A proline sits in the middle of this target site, its ring flanked by a cysteine and a threonine. The target is a DUF2769 domain-containing protein from Methanomicrobiales, and the binder is a nanobody, numbered sequentially along its chain. Every structure and binding outcome described here is computed, not measured.

Target sequence: MDKFTEMREKMDKMPAEEKEQAMIKNRSMCICGECPTYSSCMKEKDELLYCLNGKSVCPAVMKGCICPTCPVTGMMGLGKAYYCARGSEQELRGK

Starting nanobody: QVQLVESGGGLVQAGGSLRLSCAASGATVSTLSMTWFRQAPGKEREFVAAVLRKSGLLTYLPSVKGRFTISRDNAKNTVYLQMSSLKPEDTAVYYCGGLDPYRLSPDFWYHYWGQGTQVTVSS

Computed backbone of the complex, before any changes:
């Protein structure tokens, strides 16, 4: 069982308030706002955590990716890129 | 050819400090996002800290934040990891990796890796 699966199962078992606090912490660590692909549309909508939440509602042009350097992807054991244009880790694993 | 060479590992008692170095050749560290990883026996490689190419933003695994500091010395073409308040759970082989965020593949992250340096923290 890989780290993402362990962490997802752990989060699924959390009470709702504890899960919300974990997501607030994840947003505070998220560096998507520093990414070359992060657009004004994404900033205006205050989008973050594409790796966990899924792709942007904004058009995403793949202009570079910094996910490998992000504490959230590192902490969760994530190994993919361009989540903002492609979908969340869970969605990409499901195809 | 790009090479990354880690050094500075060793045996240290809990509470101690070490500074790891990642010397680059064949590429300029300021043109890359540079990351430290670690791998303990029987575990997968784990993100520790990074410095972003453009902004110079520093990011850390939460369990090391406040204890470890990543820095970049462009004149020496070297990235450092200053580790303090070391704990037995920090025992691992530490690797540095480099990536160009503008050339990152959707399914493959790091372009360059070092061979690693062993850090052992005794209790």
């Amino acid at each position: 069982m890989d780290k993402f699966t362990e962490m997802r199962e752990k989060m699924d078992k959390m009470p709702a308030e504890e899960k919300e606090q974990a997501m607030i912490k994840n947003r505070s660590m998220c560096i998507c706002g520093e990414c070359p692909t992060y657009s004004s549309c994404m900033k205006e909508k205050d989008e973050l955590l594409y790796c966990l939440n899924g792709k942007s509602v904004c058009p995403a042009v793949m202009k570079g990716c910094i996910c490998p350097t992000c504490p959230v992807t590192g902490m969760m054991g994530l190994g993919k890129a361009y989540y903002c244009a492609r979908g969340s880790e869970q969605e990409l694993r499901g195809k | 050819q790009v090479q990354l060479v880690e050094s500075g590992g060793g045996l240290v008692q809990a509470g101690g400090s070490l500074r790891l170095s990642c010397a680059a050749s064949g590429a300029t560290v300021s043109t890359l996002s540079m990351t430290w990883f670690r791998q303990a026996p029987g575990k997968e490689r784990e993100f520790v800290a990074a410095v972003l190419r453009k902004s110079g933003l520093l990011t850390y695994l939460p369990s090391v934040k406040g204890r470890f500091t990543i820095s970049r010395d462009n004149a020496k073409n070297t990235v450092y990891l200053q580790m303090s308040s070391l704990k037995p759970e920090d025992t691992a082989v530490y690797y540095c990796g480099g990536l160009d965020p503008y050339r990152l593949s959707p399914d493959f992250w790091y372009h360059y890796w070092g061979q690693g340096t062993q850090v052992t923290v005794s209790s």

That proline is target P68, against which binder L99, L104, W109 and Y110 gather from the CDR3 loop. The binder's CDR2 covers target I31 and T69, while binder E46 and D107 form salt bridges with target K3 and R86. Each trial alters the current lead, initially this starting design. All substitutions are in the binder.

## Trial 1

What happens with T59→N in CDR2, plus L104→P and Y110→E in CDR3?

Prediction: Binding is greatly reduced, and no reliable pose emerges. Binder T59 had hydrogen-bonded to the target's T69 backbone, while L104 and Y110 rested on target P68. Losing nonpolar cover may matter, but the three effects cannot be separated.

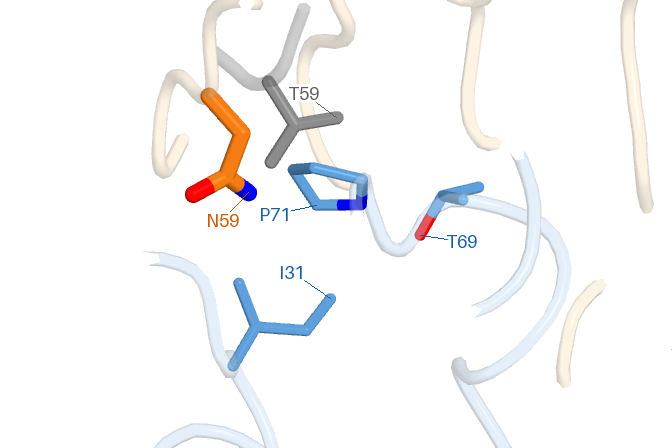
T59→N beside target I31, T69 and P71, with the old side chain gray, the new orange and target residues blue. Dashes in these pictures mark polar contacts in a single prediction; the text counts only contacts that most of the models share.

## Trial 2

How does the design fare with A50→H, D107→W and W109→K?

Prediction: The set is strongly deleterious, leaving the pose uncertain. Histidine adds bulk against target T69, tryptophan cannot keep the salt bridge to target R86, and lysine puts charge where a ring lay on target P68. Any of these could contribute.

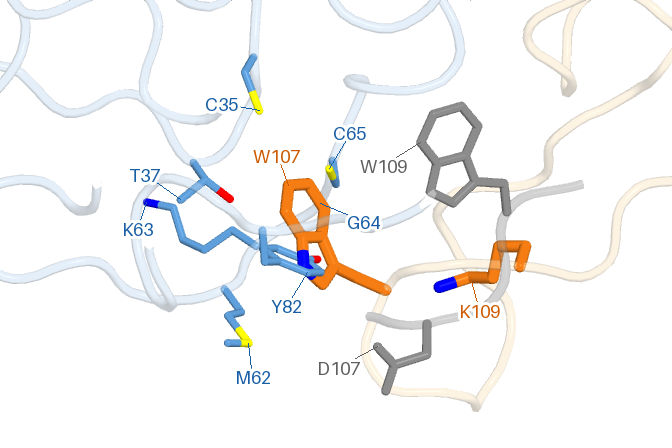
D107→W and W109→K, overlaid on the earlier pose, with target residues including M62, C65 and Y82.

## Trial 3

What follows from L58→T in CDR2 with L99→F and L104→M in CDR3?

Prediction: Binding is improved. Binder F99 extends beyond target P68 to I66 and T69, plausibly filling that nonpolar patch better. Binder M104 keeps target C65 and P68 but lets go of A81, and position 58 makes no lasting contact. No substitution earns sole credit, and all three enter the current lead.

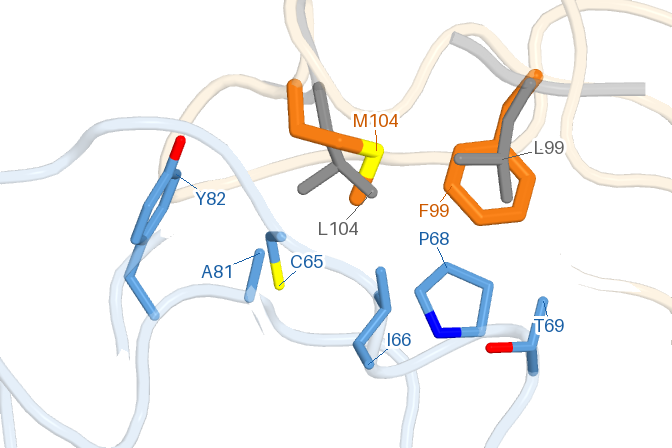
L104→M and L99→F among target C65, I66, P68, T69, A81 and Y82.

## Trial 4

What does T59→L do alone?

Prediction: It is deleterious. Leucine lies against target I31, T69 and P71, but has no hydroxyl to hydrogen-bond with the T69 backbone. Binder L57 also loses target I31. Extra nonpolar surface seems a poor exchange for that bond.

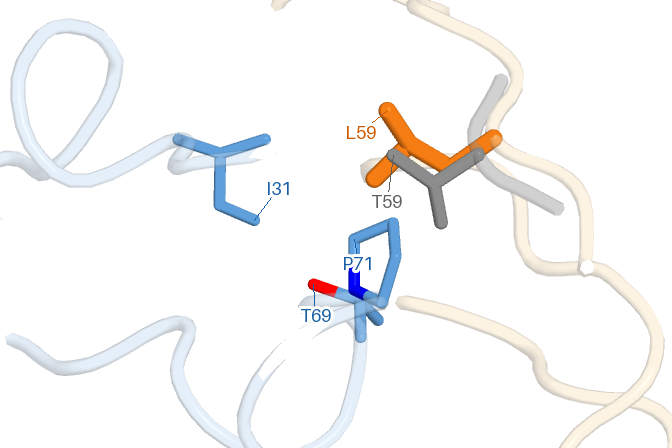
T59→L near target I31, T69 and P71.

## Trial 5

How does CDR2 respond to A50→N?

Prediction: Binding is sharply reduced. Asparagine still meets target T69, but binder L52 loses that residue, and binder L57 and T59 lose target I31. A larger, polar group probably disturbs a close fit.

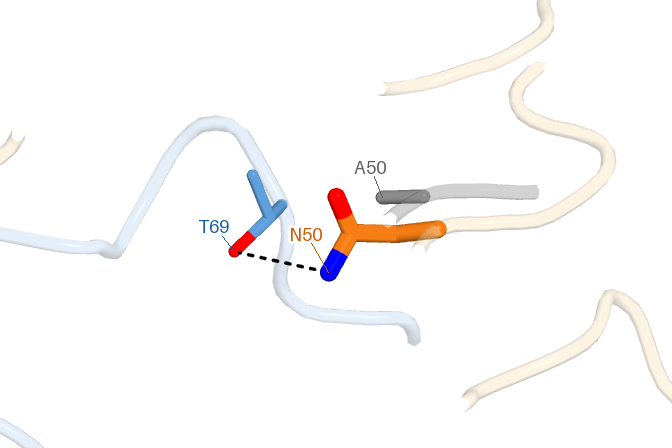
A50→N beside target T69.

## Trial 6

What comes of Y102→L, S105→F and P106→I, all in CDR3?

Prediction: Together they are deleterious. Binder L102 gives up the tyrosine's contact with target P36, and F105 only grazes target A81. Binder I106 keeps target R86 but loses M62 and the backbone hydrogen bond with A81, so the damage may be shared.

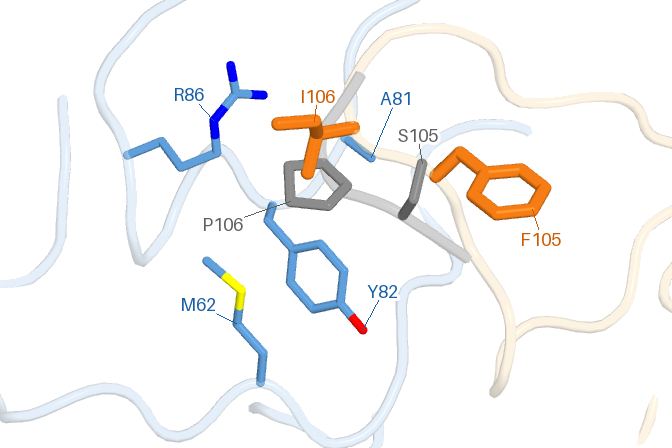
P106→I and S105→F with target M62, A81, Y82 and R86.

## Trial 7

What is the effect of M104→P by itself?

Prediction: Binding is greatly reduced. Methionine lay across target C65 and P68, whereas proline merely brushes target Y82. Its short ring and constrained backbone probably reshape the loop, which may also bear on trial 1.

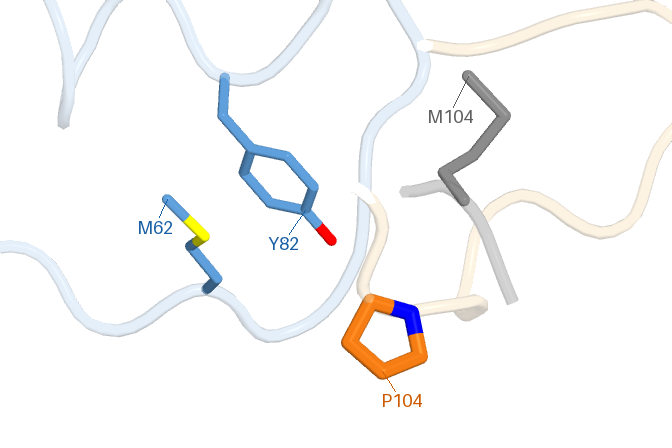
M104→P with target M62 and Y82, the old binder overlaid on the new pose.

## Trial 8

What if F99→L and M104→L accompany F108→G?

Prediction: The combination is deleterious. Binder L99 retains only target P68, although L104 regains target A81. Binder F108 had no persistent contact, and glycine scarcely reaches target G79. Thinner packing or a looser loop could be responsible.

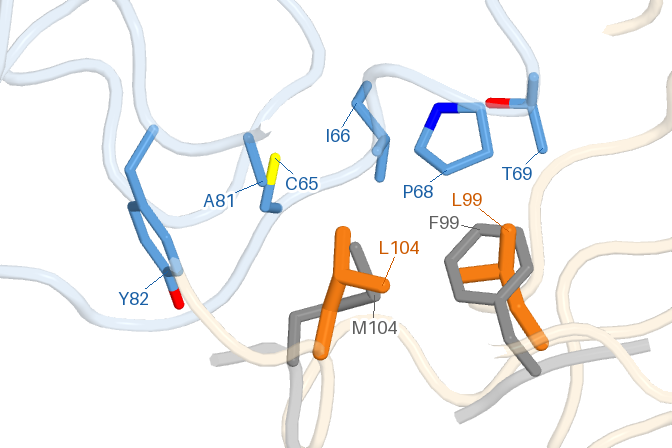
M104→L and F99→L around target C65, I66, P68, T69 and A81.

## Trial 9

Where do K54→G, F99→L and M104→F take the design?

Prediction: Binding is reduced. Binder F104 adds target A81 and Y82, but L99 loses target I66 and T69, and binder P106 stops packing against target R86. Position 54 stays clear of the target. Wider contact at one position does not ensure a better interface.

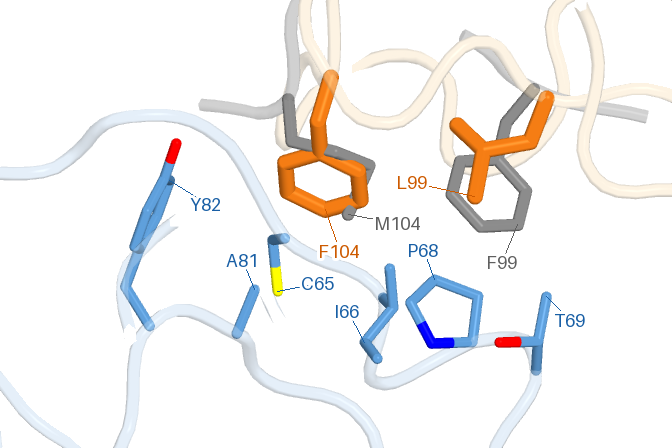
M104→F and F99→L beside target C65, I66, P68, T69, A81 and Y82.

## Trial 10

What results from T35→R in CDR1, L57→T in CDR2 and D107→E in CDR3?

Prediction: The trio is strongly deleterious, with no dependable pose. Arginine may crowd target P68 and T69, which binder T35 only skimmed. Threonine offers target I31 less surface, and glutamate lengthens the partner of target R86. Their individual roles remain unresolved.

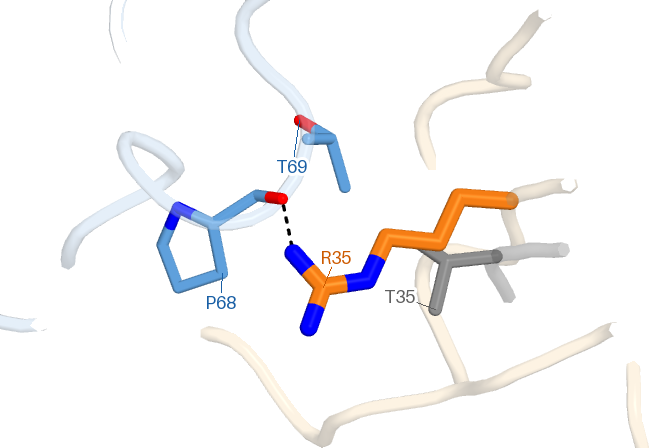
T35→R near target P68 and T69.

## Trial 11

What does L57→G change?

Prediction: Binding is reduced. Leucine rested against target I31 and E34, and glycine holds neither. Its hydrocarbon side chain therefore appears to give useful cover to this target helix.

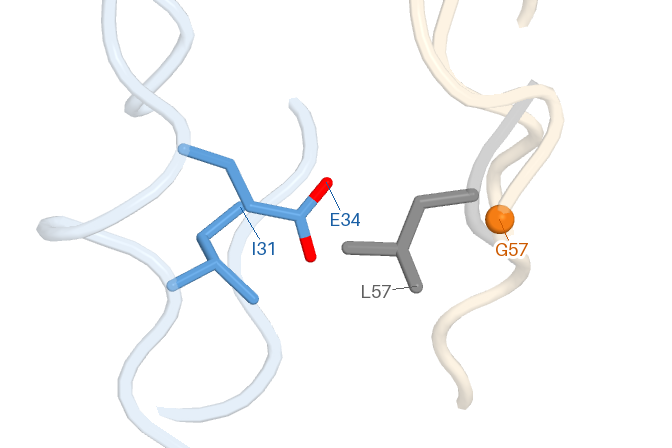
L57→G opposite target I31 and E34.

## Trial 12

How does W109→N compare with the current lead?

Prediction: It is neutral. The tryptophan's contacts with target P68 and G79 disappear, as does binder L57's with target I31, so the contacts do not explain the tolerance. The large ring seems dispensable here, though the current lead keeps it.

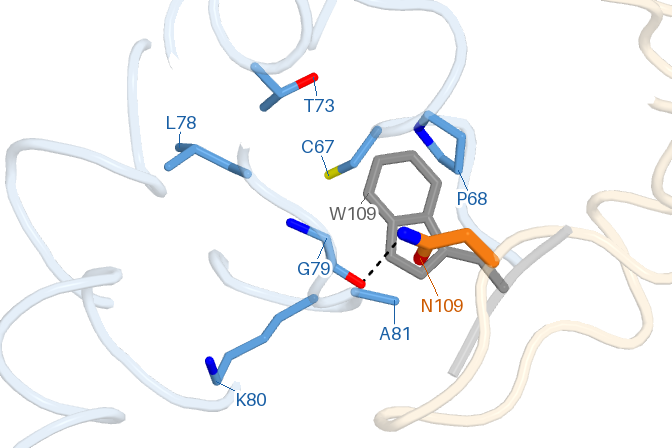
W109→N with target residues including P68, G79, K80 and A81.

## Trial 13

What do L52→S, F99→L and Y102→D do together?

Prediction: Binding is heavily reduced, and the pose cannot be trusted. Binder L52 had covered target I31 and T69, F99 the patch around target P68, and Y102 target P36. Shrinking all three probably strips away too much nonpolar surface.

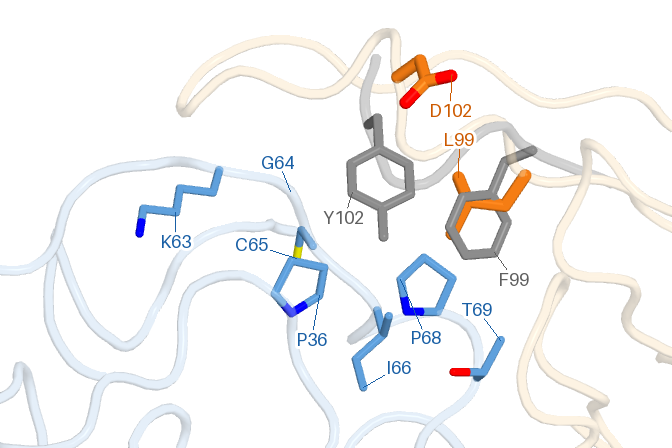
F99→L and Y102→D, overlaid on the earlier pose, with target residues including P36, I66, P68 and T69.

## Trial 14

How do S33→P in CDR1 and F99→L and S105→D in CDR3 turn out?

Prediction: They are deleterious. Binder positions 33 and 105 remain marginal, near target T69 and A81 respectively. Binder L99 again keeps only target P68, and binder L57 and T59 lose target I31. New contacts elsewhere in CDR3 apparently do not compensate.

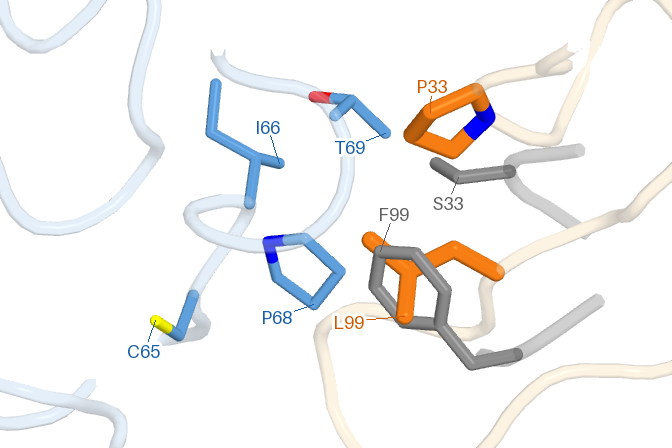
F99→L and S33→P with target C65, I66, P68 and T69.

## Trial 15

What about M104→Y alone?

Prediction: Binding is reduced. Tyrosine keeps target C65 and P68 and adds A81, so lost contact is not the explanation. Flexible methionine may simply fit this space more comfortably than a rigid ring.

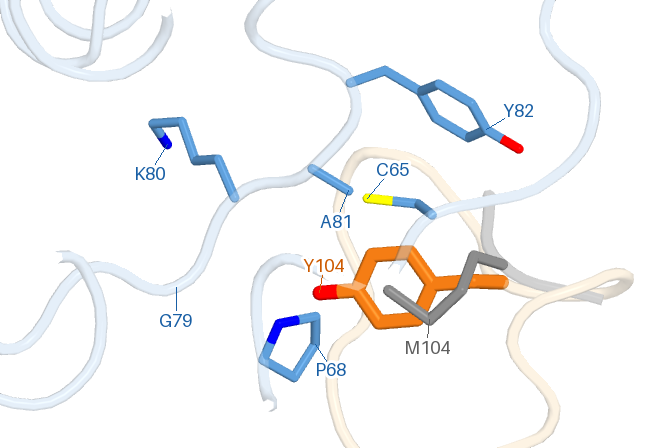
M104→Y among target C65, P68, A81 and Y82.

## Trial 16

What is the outcome of R53→A, F99→L and M104→A?

Prediction: The set is deleterious. Binder position 53 has no stable contact either way. Binder A104 reaches only target C65, L99 only target P68, and CDR2 loses contacts with target I31 and T69. The smaller side chains may leave the interface underfilled.

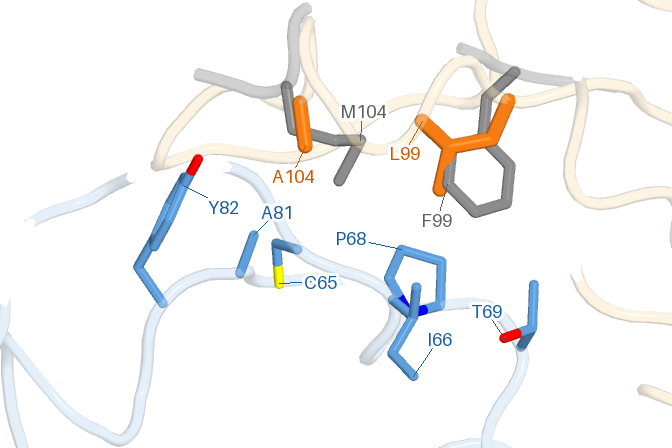
F99→L and M104→A near target C65, I66, P68 and T69.

## Trial 17

What happens with Y110→I in CDR3?

Prediction: Binding is improved. Tyrosine packed against target P68 and hydrogen-bonded to its backbone, while isoleucine makes no sustained contact, and binder W109 loses target G79. These losses cannot account for the gain, which might instead reflect how the loop settles. I110 joins the current lead.

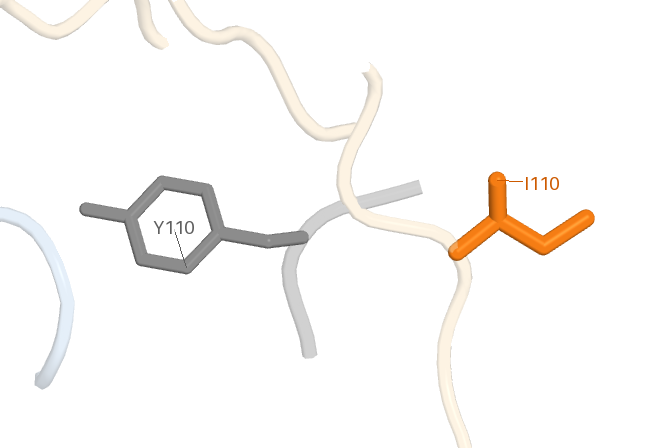
Y110→I, the old binder overlaid on the new pose, with no target residue near enough to draw.

## Trial 18

How does Y102→N fare?

Prediction: It is deleterious. Asparagine leaves target P36 and only skims K63 and G64. Binder F99 and P101 gain target I66, but binder P106 loses target M62. An aromatic ring against P36 seems preferable, consistent with trials 6 and 13.

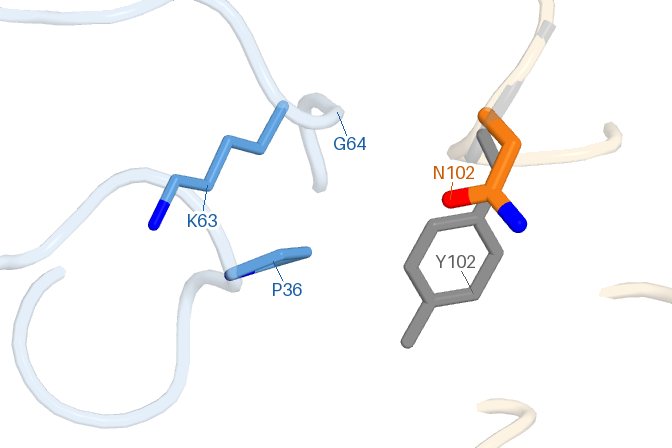
Y102→N with target P36, K63 and G64.

## Trial 19

What follows from L52→W, F99→Y and P106→V?

Prediction: Binding is greatly reduced. Binder W52 trades target I31 and T69 for P36 and C65, and V106 loses target M62 and Y82. Binder Y99 gains a hydrogen bond to the target's C65 backbone, and V106 one with A81, but these apparently cannot offset the displaced packing.

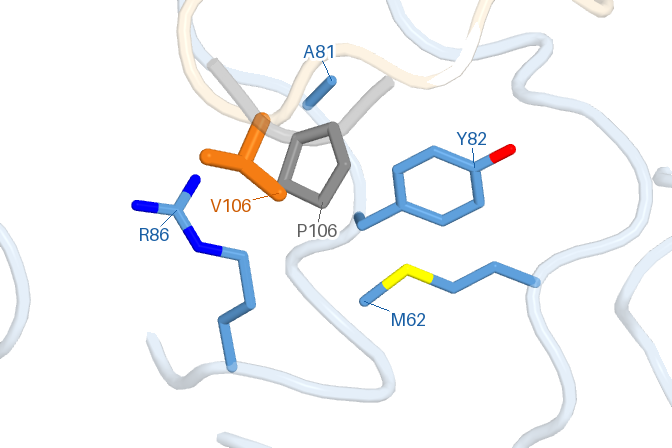
P106→V beside target M62, A81, Y82 and R86.

## What the target wants

The best design is that of trial 17, carrying L58→T, L99→F, L104→M and Y110→I. Its predicted binding is greatly improved over the start, with moderate confidence in the modelled interface.

Final nanobody: QVQLVESGGGLVQAGGSLRLSCAASGATVSTLSMTWFRQAPGKEREFVAAVLRKSGLTTYLPSVKGRFTISRDNAKNTVYLQMSSLKPEDTAVYYCGGFDPYRMSPDFWIHYWGQGTQVTVSS

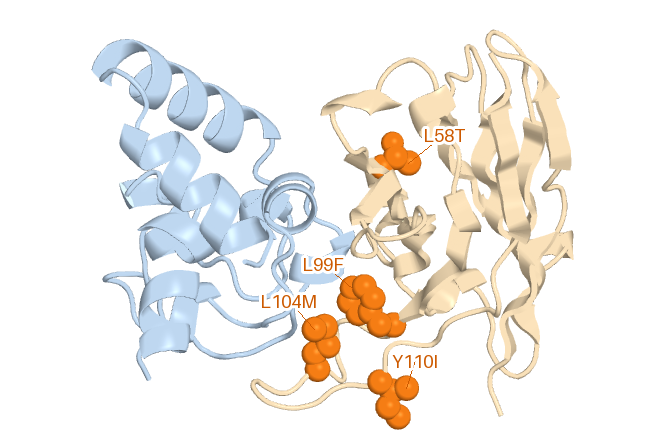
The whole final complex, target pale blue and binder pale orange, with side chains changed from the start as orange spheres.

The predictions favor close nonpolar cover of target C65, P68 and T69, using flexible methionine at binder 104 and probably phenylalanine at 99, although the latter is never tested alone. In CDR2 they favor small alanine at 50, leucine at 57 against target I31, and threonine at 59 for its backbone hydrogen bond. Binder 102 does best with tyrosine against target P36.

Binder L52, P106 and D107 look worth retaining, but change only in groups, and the salt bridge from binder E46 to target K3 goes untested. Binder 109 tolerates asparagine, and 110 prefers isoleucine to tyrosine despite losing contact.

Above all, the predictions argue against asparagine at binder 50 and proline at 104. They also disfavor tyrosine at 104, leucine at 59, glycine at 57 and asparagine at 102.